# Editing a minibinder against the RecO N-terminal domain

How does a small protein hold on to a surface where greasy side chains sit among charged ones? Covering the hydrocarbon is favorable, but burying a charge without a partner is costly. That is the problem at this site on the N-terminal domain of RecO from Hydrogenimonas.

The target sequence: MQGYILNVKKAKNEDTIVSILTKERLEVLYRFYGARHPIVTTGFKVDFEIEKDSIQFLPKLRNVIHLGFPWLKETNRLTIWQHFITLLYDHLKDVEIPGNFYFDILEHSANIWHLQNPMRTAVESYLSILEHEGRLHKPDSCFICSKALQENIALIRAFLPAHPNCVIARSYPKDQIKVLMETQKTILLDNKEVEGLWLTLLEGM

The starting binder, 73 residues long: SVNINIKDPKIRKKAKELLKKAEKGEKEMYKLLNKFLKEGDVLTDKQIKELRKAFRKLMVKKFRFLRIYRKGQ

This is the structural model for those sequences.
């Protein structure tokens, strides 16, 4: 089966506990001597097998094969990918069966990660997650004071819209954010504005 | 879509002209945006630059309308 490694935790001795997002499930697996081998790294896509043992507390991770991407050797792209994966893990870690959507987002995102600024793909993928979760809202009223928004809006965690005076956050033209929310694409934003959205995303999903 | 609450007929006429230009510019920007979104999931730097140019022109048209609208209040 195939999945994305979302998290690797150190266990007793040199063992590791590995969380892998598959098409259907977030699998939590035990790997004996896992710290000895770098093939099990956060953000890697792997083919693997699960060995269930009725005596064992966790099922075992076996026969791991790394399914590489052309951009893995580009340090900047890999670093941003691993940050995005960590954010997703923190969001999903208590959900055993998140459904197909999150695996499908990672499949799409990984296949295009080299084609543009990776912060653009991360932000756009997060907007798709927000829509899937019913958390993507029109920028009509301020989250803080509930009053109507004007021509400039601030975005806080979860891209919630607010008056620039109600929060300490980066601000954007309202019409620019309307297009962002409507299309889930960063096509009206420059790289500096995209970096601002990325920094907001780093606060948490 | 066309009733602008402004007493001065000269200012009202100017506001109507500016609103029509802004609405036309908005339609043109969304047409270009939808065209580029059909061409692929990832836009080129040239496509982004072209969209941002159209967006900036639209923002100028909206600003000119709002300024005249406020003058008529």
């Amino acid at each position: 089966m195939q999945g994305y490694i979302l998290n690797v935790k150190k266990a007793k001795n040199e063992d590791t506990i590995v969380s892998i997002l598959t098409k259907e499930r977030l699998e939590v697996l035990y790997r004996f001597y896992g710290a000895r081998h770098p093939i099990v790294t956060t953000g890697f896509k792997v083919d693997f097998e699960i060995e269930k043992d009725s005596i064992q507390f966790l099922p075992k991770l076996r026969n791991v094969i790394h399914l590489g991407f052309p951009w893995l050797k580009e340090t900047n792209r890999l670093t941003i990918w691993q940050h995005f994966i960590t954010l997703l893990y923190d969001h999903l870690k208590d959900v055993e069966i998140p459904g197909n959507f999150y695996f499908d987002i990672l499949e799409h995102s990984a296949n295009i990660w080299h084609l543009q600024n990776p912060m653009r793909t991360a932000v756009e993928s997060y907007l798709s997650i927000l829509e899937h979760e019913g958390r993507l809202h029109k920028p009509d009223s301020c989250f803080i004071c509930s009053k109507a928004l004007q021509e400039n809006i601030a975005l806080i965690r979860a891209f919630l819209p607010a008056h620039p005076n109600c929060v300490i956050a980066r601000s954007y033209p309202k019409d620019q954010i309307k297009v962002l929310m409507e299309t889930q694409k960063t096509i009206l934003l420059d790289n500096k504005e995209v970096e601002g959205l990325w920094l907001t995303l780093l606060e948490g999903m | 879509s066309v009733n602008i609450n402004i007493k001065d007929p000269k200012i009202r006429k100017k506001a109507k002209e500016l609103l029509k230009k802004a609405e036309k510019g908005e339609k043109e920007m969304y047409k270009l945006l939808n065209k580029f979104l059909k061409e692929g999931d990832v836009l080129t730097d040239k496509q982004i630059k072209e969209l941002r140019k159209a967006f900036r022109k639209l923002m100028v048209k909206k600003f000119r309308f709002l300024r005249i609208y406020r003058k008529g209040q």

The binder meets the target with two helices and the loop between them. All structures and binding effects here are computed, and none has been measured. Each candidate is made from, and compared with, the best design so far, called the parent sequence.

## Candidate 1: L51F

Problem: L51, on the binder's second helix, rests against target I187. What happens when it becomes phenylalanine?

Solution: The candidate is predicted to bind much more tightly and becomes the parent sequence. F51 keeps I187 and also reaches target V179 and L188, so the larger ring probably covers more of this hydrophobic patch. Nearby contacts shift, and binder Y30 loses its hydrogen bond to target E182.

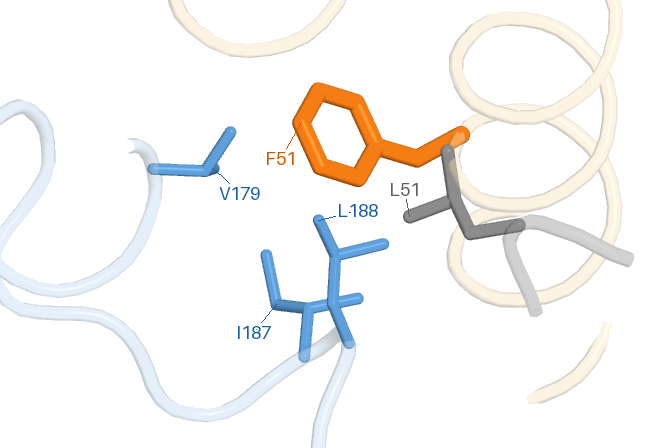
L51F beside V179, I187 and L188, with the old side chain in gray, the new one in orange and target residues in blue. Dashes in these pictures mark polar contacts in a single prediction; the description keeps to bonds found in a majority of the models.

## Candidate 2: E26D

Problem: E26, on the binder's first helix, has no steady contact with the target. Does shortening it to aspartate matter?

Solution: The edit is predicted to be very harmful, and no reliable bound arrangement emerges. The contacts do not explain this, though aspartate's poorer fit in helices may contribute. E26 stays.

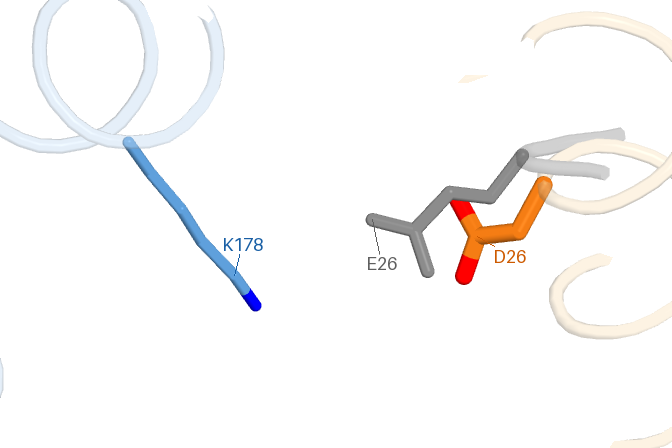
E26D laid onto the parent's pose, near target K178.

## Candidate 3: K27A, L43Y and F51L

Problem: Binder K27, in the first helix, makes no lasting target contact. Loop residue L43 touches target I187, and F51 covers V179, I187 and L188. How do alanine, tyrosine and a return to leucine fare together?

Solution: Predicted affinity is higher, and all three edits enter the parent sequence. Y43 lies against target R120, E124, T186 and I187 and hydrogen-bonds to E124. A27 remains out of contact, while L51 holds I187 and L188 but gives up V179. The tyrosine's wider reach is a plausible cause, but no edit can be credited separately.

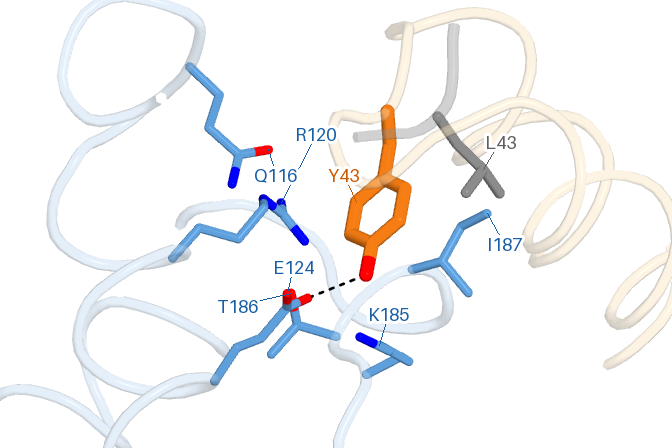
L43Y with target Q116, R120, E124, K185, T186 and I187.

## Candidate 4: L58F

Problem: L58 sits on the binder's second helix without steadily touching the target. What does a phenylalanine do here?

Solution: The modelled interaction gets stronger, and F58 is carried forward. The ring packs against target D175, probably adding contact where leucine falls short. Elsewhere, binder D41 gains a salt bridge to target K185, while binder R70 loses one to E151.

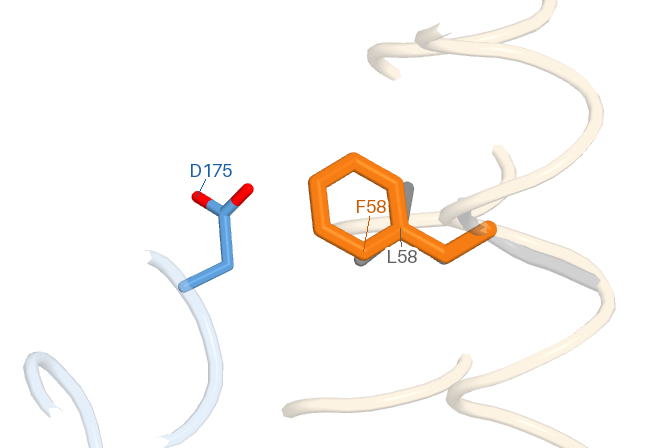
L58F next to target D175.

## Candidate 5: L33F

Problem: Binder L33, in the first helix, leans on target V179. How does phenylalanine compare?

Solution: This candidate is predicted to bind more weakly, so L33 stays. F33 reaches target T183, K185 and I187 as well as V179, but binder L37 loses T183 and binder F55 loses P173. The ring may crowd its neighbors, a reminder that touching more residues need not mean fitting better.

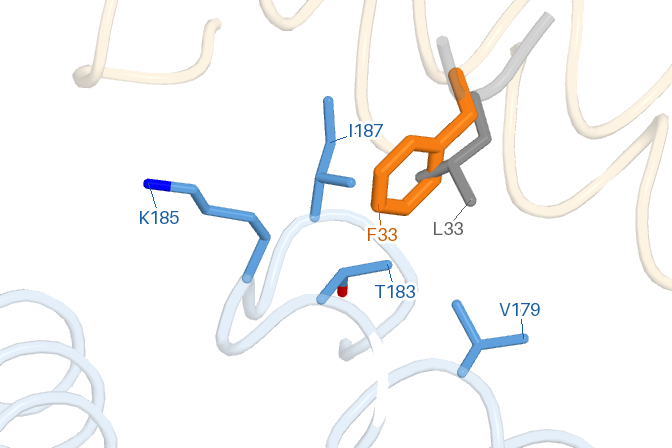
L33F among target V179, T183, K185 and I187.

## Candidate 6: F63N

Problem: F63, late in the binder's second helix, packs against target E151. What if it becomes a small, polar asparagine?

Solution: The edit is predicted to be harmless, though it brings no gain and is not kept. N63 makes no steady target contact, which suggests that the ring's contact with E151 is worth little.

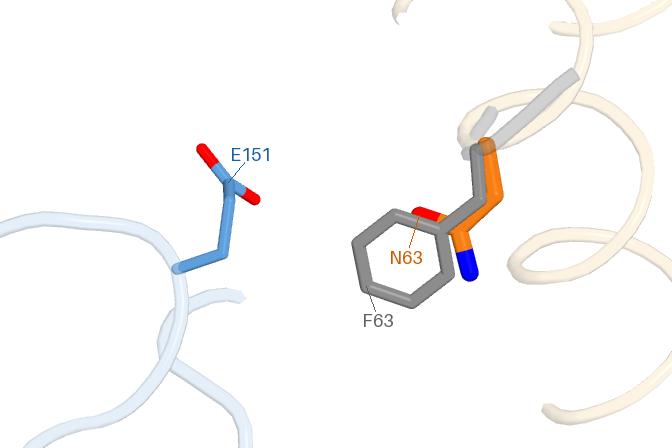
F63N near target E151.

## Candidate 7: L37E, Y43L and R52N

Problem: Binder L37, in the first helix, touches target T183 and K185, and Y43 contacts R120, E124 and I187. On the second helix, R52 forms salt bridges with target D190 and E193 and hydrogen-bonds to the L188 backbone. What follows from substituting glutamate, leucine and asparagine, respectively?

Solution: Predicted affinity is far lower, with no dependable model of the complex, and the edits are dropped. Asparagine lacks arginine's charge and reach, leucine covers less than tyrosine, and glutamate puts a charge at a packing position. Any of these could contribute.

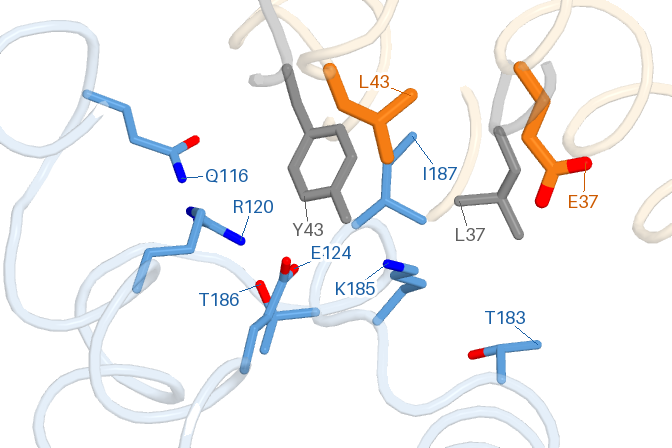
Y43L and L37E laid onto the parent's pose, with target Q116, R120, E124, T183, K185, T186 and I187.

## Candidate 8: R52F

Problem: Binder R52 pairs with target D190 and E193 and bonds to the backbone of L188. Can phenylalanine take its place?

Solution: The modelled interaction gets weaker, so R52 remains. F52 only grazes target Q176 and L188, and binder D41 loses its polar links to H108 and K185. A ring offers neither positive charge nor hydrogen-bond donors, which this acidic corner appears to reward.

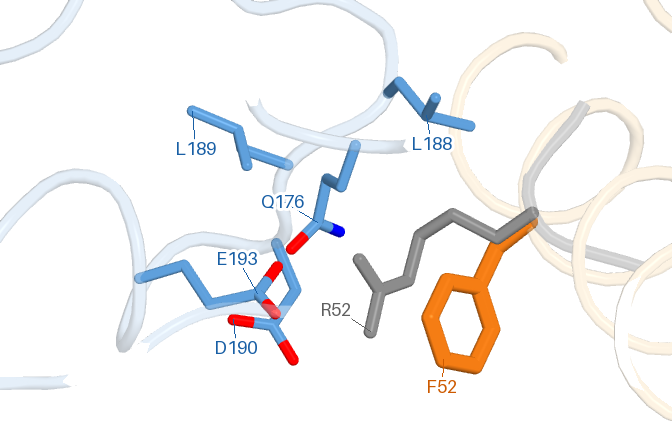
R52F with target Q176, L188, L189, D190 and E193.

## Candidate 9: Y43F

Problem: Binder Y43 packs against target R120, E124 and I187 and hydrogen-bonds to E124. What does removing its hydroxyl do?

Solution: Predicted affinity is essentially unchanged, and the parent sequence keeps tyrosine. F43 settles against target K185 and I187 without the E124 bond. That bond therefore seems dispensable, perhaps because water satisfies the exposed glutamate about as well.

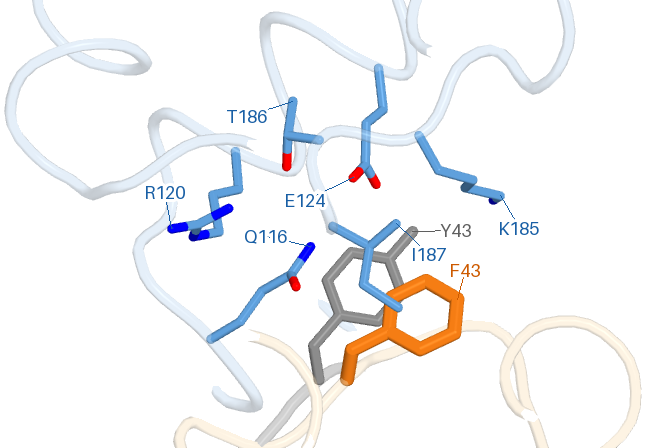
Y43F with target Q116, R120, E124, K185, T186 and I187.

## Candidate 10: L51I, F55V and K62F

Problem: Along the binder's second helix, L51 touches target I187 and L188, F55 spans P173, D175, Q176 and L188, and K62 forms salt bridges with E151 and D175. How does the helix fare with isoleucine, valine and phenylalanine in their places?

Solution: The candidate is predicted to bind far more weakly and is set aside. I51 keeps leucine's partners, but V55 retains only L188, F62 has no steady contact, and binder F58 loses D175. Lost packing and charge pairing are likely causes, and the β-branched isoleucine and valine also suit helices less well. Their shares cannot be separated.

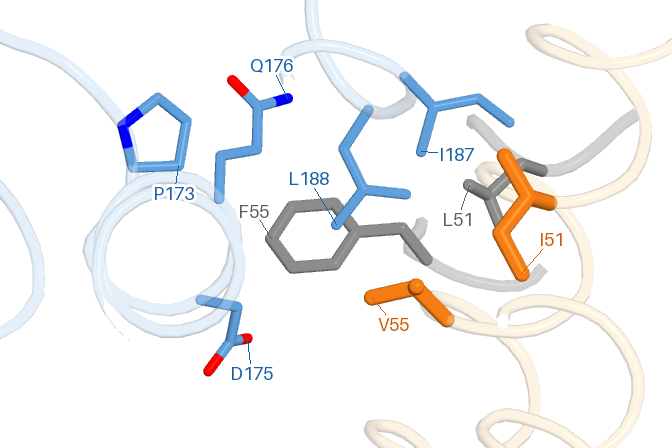
F55V and L51I with target P173, D175, Q176, I187 and L188.

## Candidate 11: Y43R

Problem: Binder Y43 touches acidic E124, basic R120 and hydrophobic I187 on the target. How does arginine suit this mixture?

Solution: The modelled interaction gets much weaker, and Y43 stays. R43 hydrogen-bonds to the I187 backbone but sits close to R120 and forms no salt bridge with E124. Repulsion between the arginines and the loss of ring packing probably outweigh the new bond.

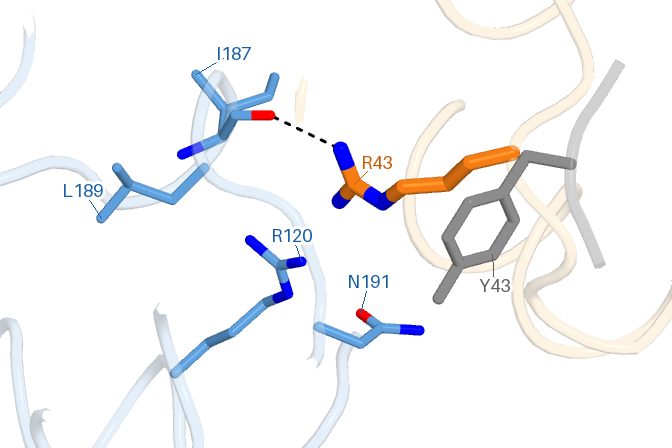
Y43R with target R120, I187, L189 and N191, the parent binder laid onto the new pose.

## Candidate 12: F63Y

Problem: Binder F63 rests on target E151. Does adding a hydroxyl change anything?

Solution: The edit is predicted to be neutral and is not adopted. Y63 only brushes E151. Together with the asparagine result, this suggests that position 63 contributes little.

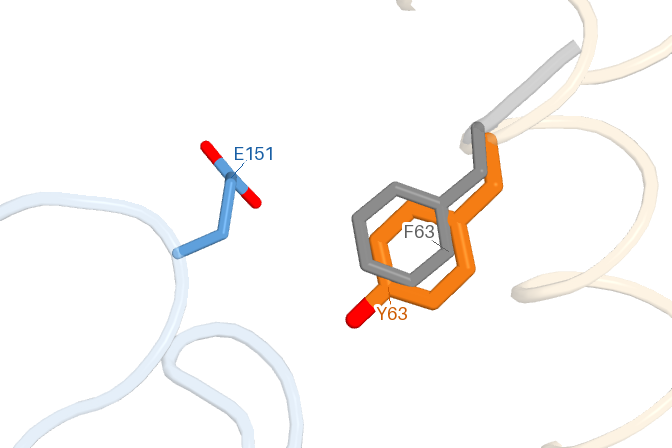
F63Y beside target E151.

## Candidate 13: V42T

Problem: V42, in the binder's loop, nestles against target I112, L115 and Q116. What happens with threonine, similar in shape but more polar?

Solution: Predicted binding holds steady, and the parent sequence retains valine. T42 keeps the same partners, so shape may matter more here than strict hydrophobicity. Binder D41 loses its links to target H108 and K185, while the Y43 backbone gains a hydrogen bond to Q116.

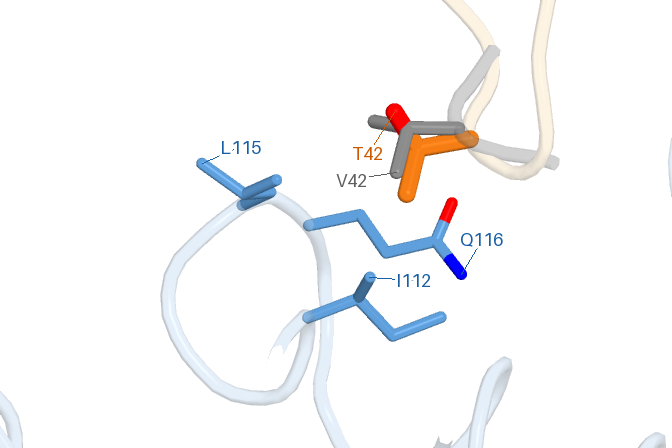
V42T against target I112, L115 and Q116.

## Candidate 14: F55Y

Problem: Binder F55 lies across target P173, D175, Q176 and L188. What is the effect of a hydroxyl on this ring?

Solution: The edit is predicted to be harmful, so F55 is kept. Y55 loses P173 and forms no hydrogen bond to the target, and binder L66 slips off E151. The hydroxyl may nudge the ring out of place with nothing to compensate.

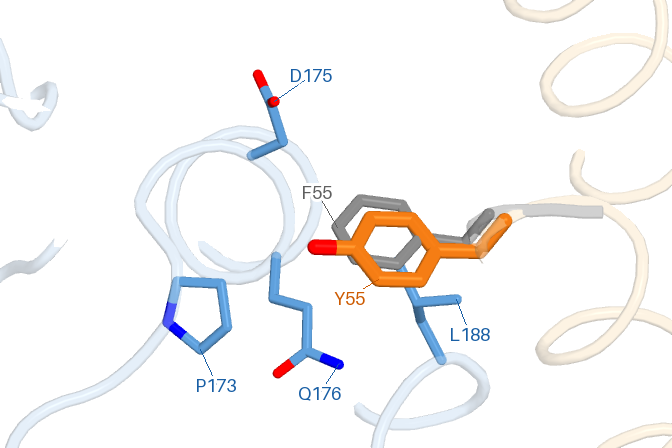
F55Y with target P173, D175, Q176 and L188.

## Candidate 15: I48D, M59G and F63R

Problem: On the binder's second helix, I48 touches target I187, M59 touches D175, and F63 touches E151. What do aspartate, glycine and arginine do in these places?

Solution: Predicted affinity falls sharply, no trustworthy pose is found, and the parent sequence stands. Aspartate would put a charge against hydrophobic I187, and glycine removes a side chain and tends to loosen helices. Position 63 tolerates other edits, so those two are the likelier causes, although none is tested alone.

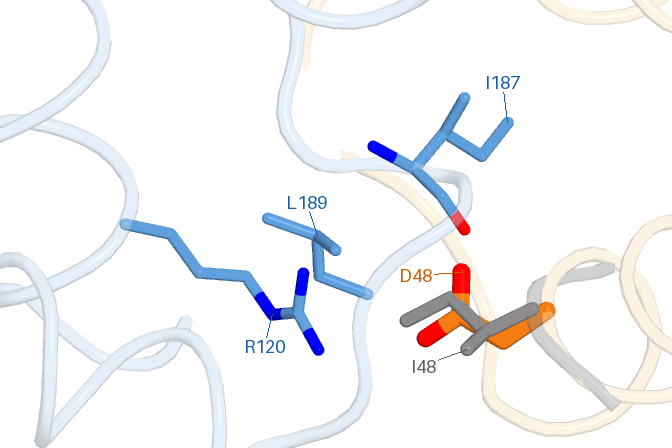
I48D with target R120, I187 and L189.

## The resulting design

The best design is candidate 4, which differs from the start by K27A, L43Y and L58F. It is predicted to bind much more tightly than the starting binder, with a confidently modelled interface.

Its sequence: SVNINIKDPKIRKKAKELLKKAEKGEAEMYKLLNKFLKEGDVYTDKQIKELRKAFRKFMVKKFRFLRIYRKGQ

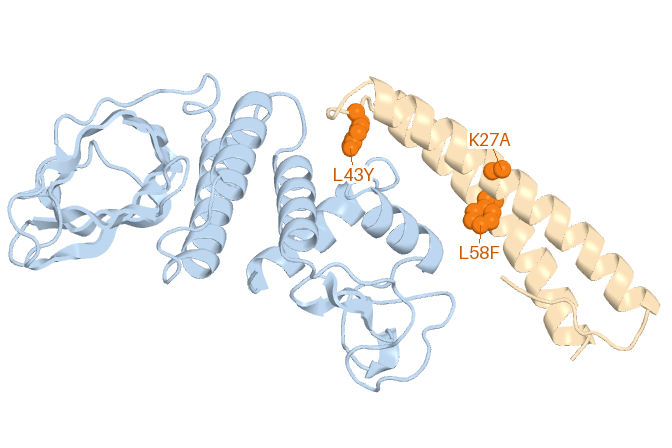
The whole complex, with the target in pale blue, the binder in pale orange and side chains that differ from the start as orange spheres.

## What this target wants

The predictions favor hydrophobic cover for target I187 and L188, supplied by binder F36, Y43, I48, L51 and F55. Phenylalanine at 51 is predicted to help greatly in the starting binder, although the best design has leucine. Position 43 accepts either tyrosine or phenylalanine, while 55 prefers phenylalanine to tyrosine. A ring at 58 is favored against target D175, and leucine suits 33 better than phenylalanine does.

They also favor arginine at binder 52, facing target D190 and E193. Binder K62 offers similar pairing with E151 and D175, though its value is not isolated. Position 42 takes valine or threonine, and 63 is permissive.

The predictions argue against arginine at 43 beside target R120, extra bulk at 33 or 55, and aspartate at 26. Acids at packing positions 37 and 48, valine at 55 and glycine at 59 are suspect too, but the evidence against them comes only from combined edits.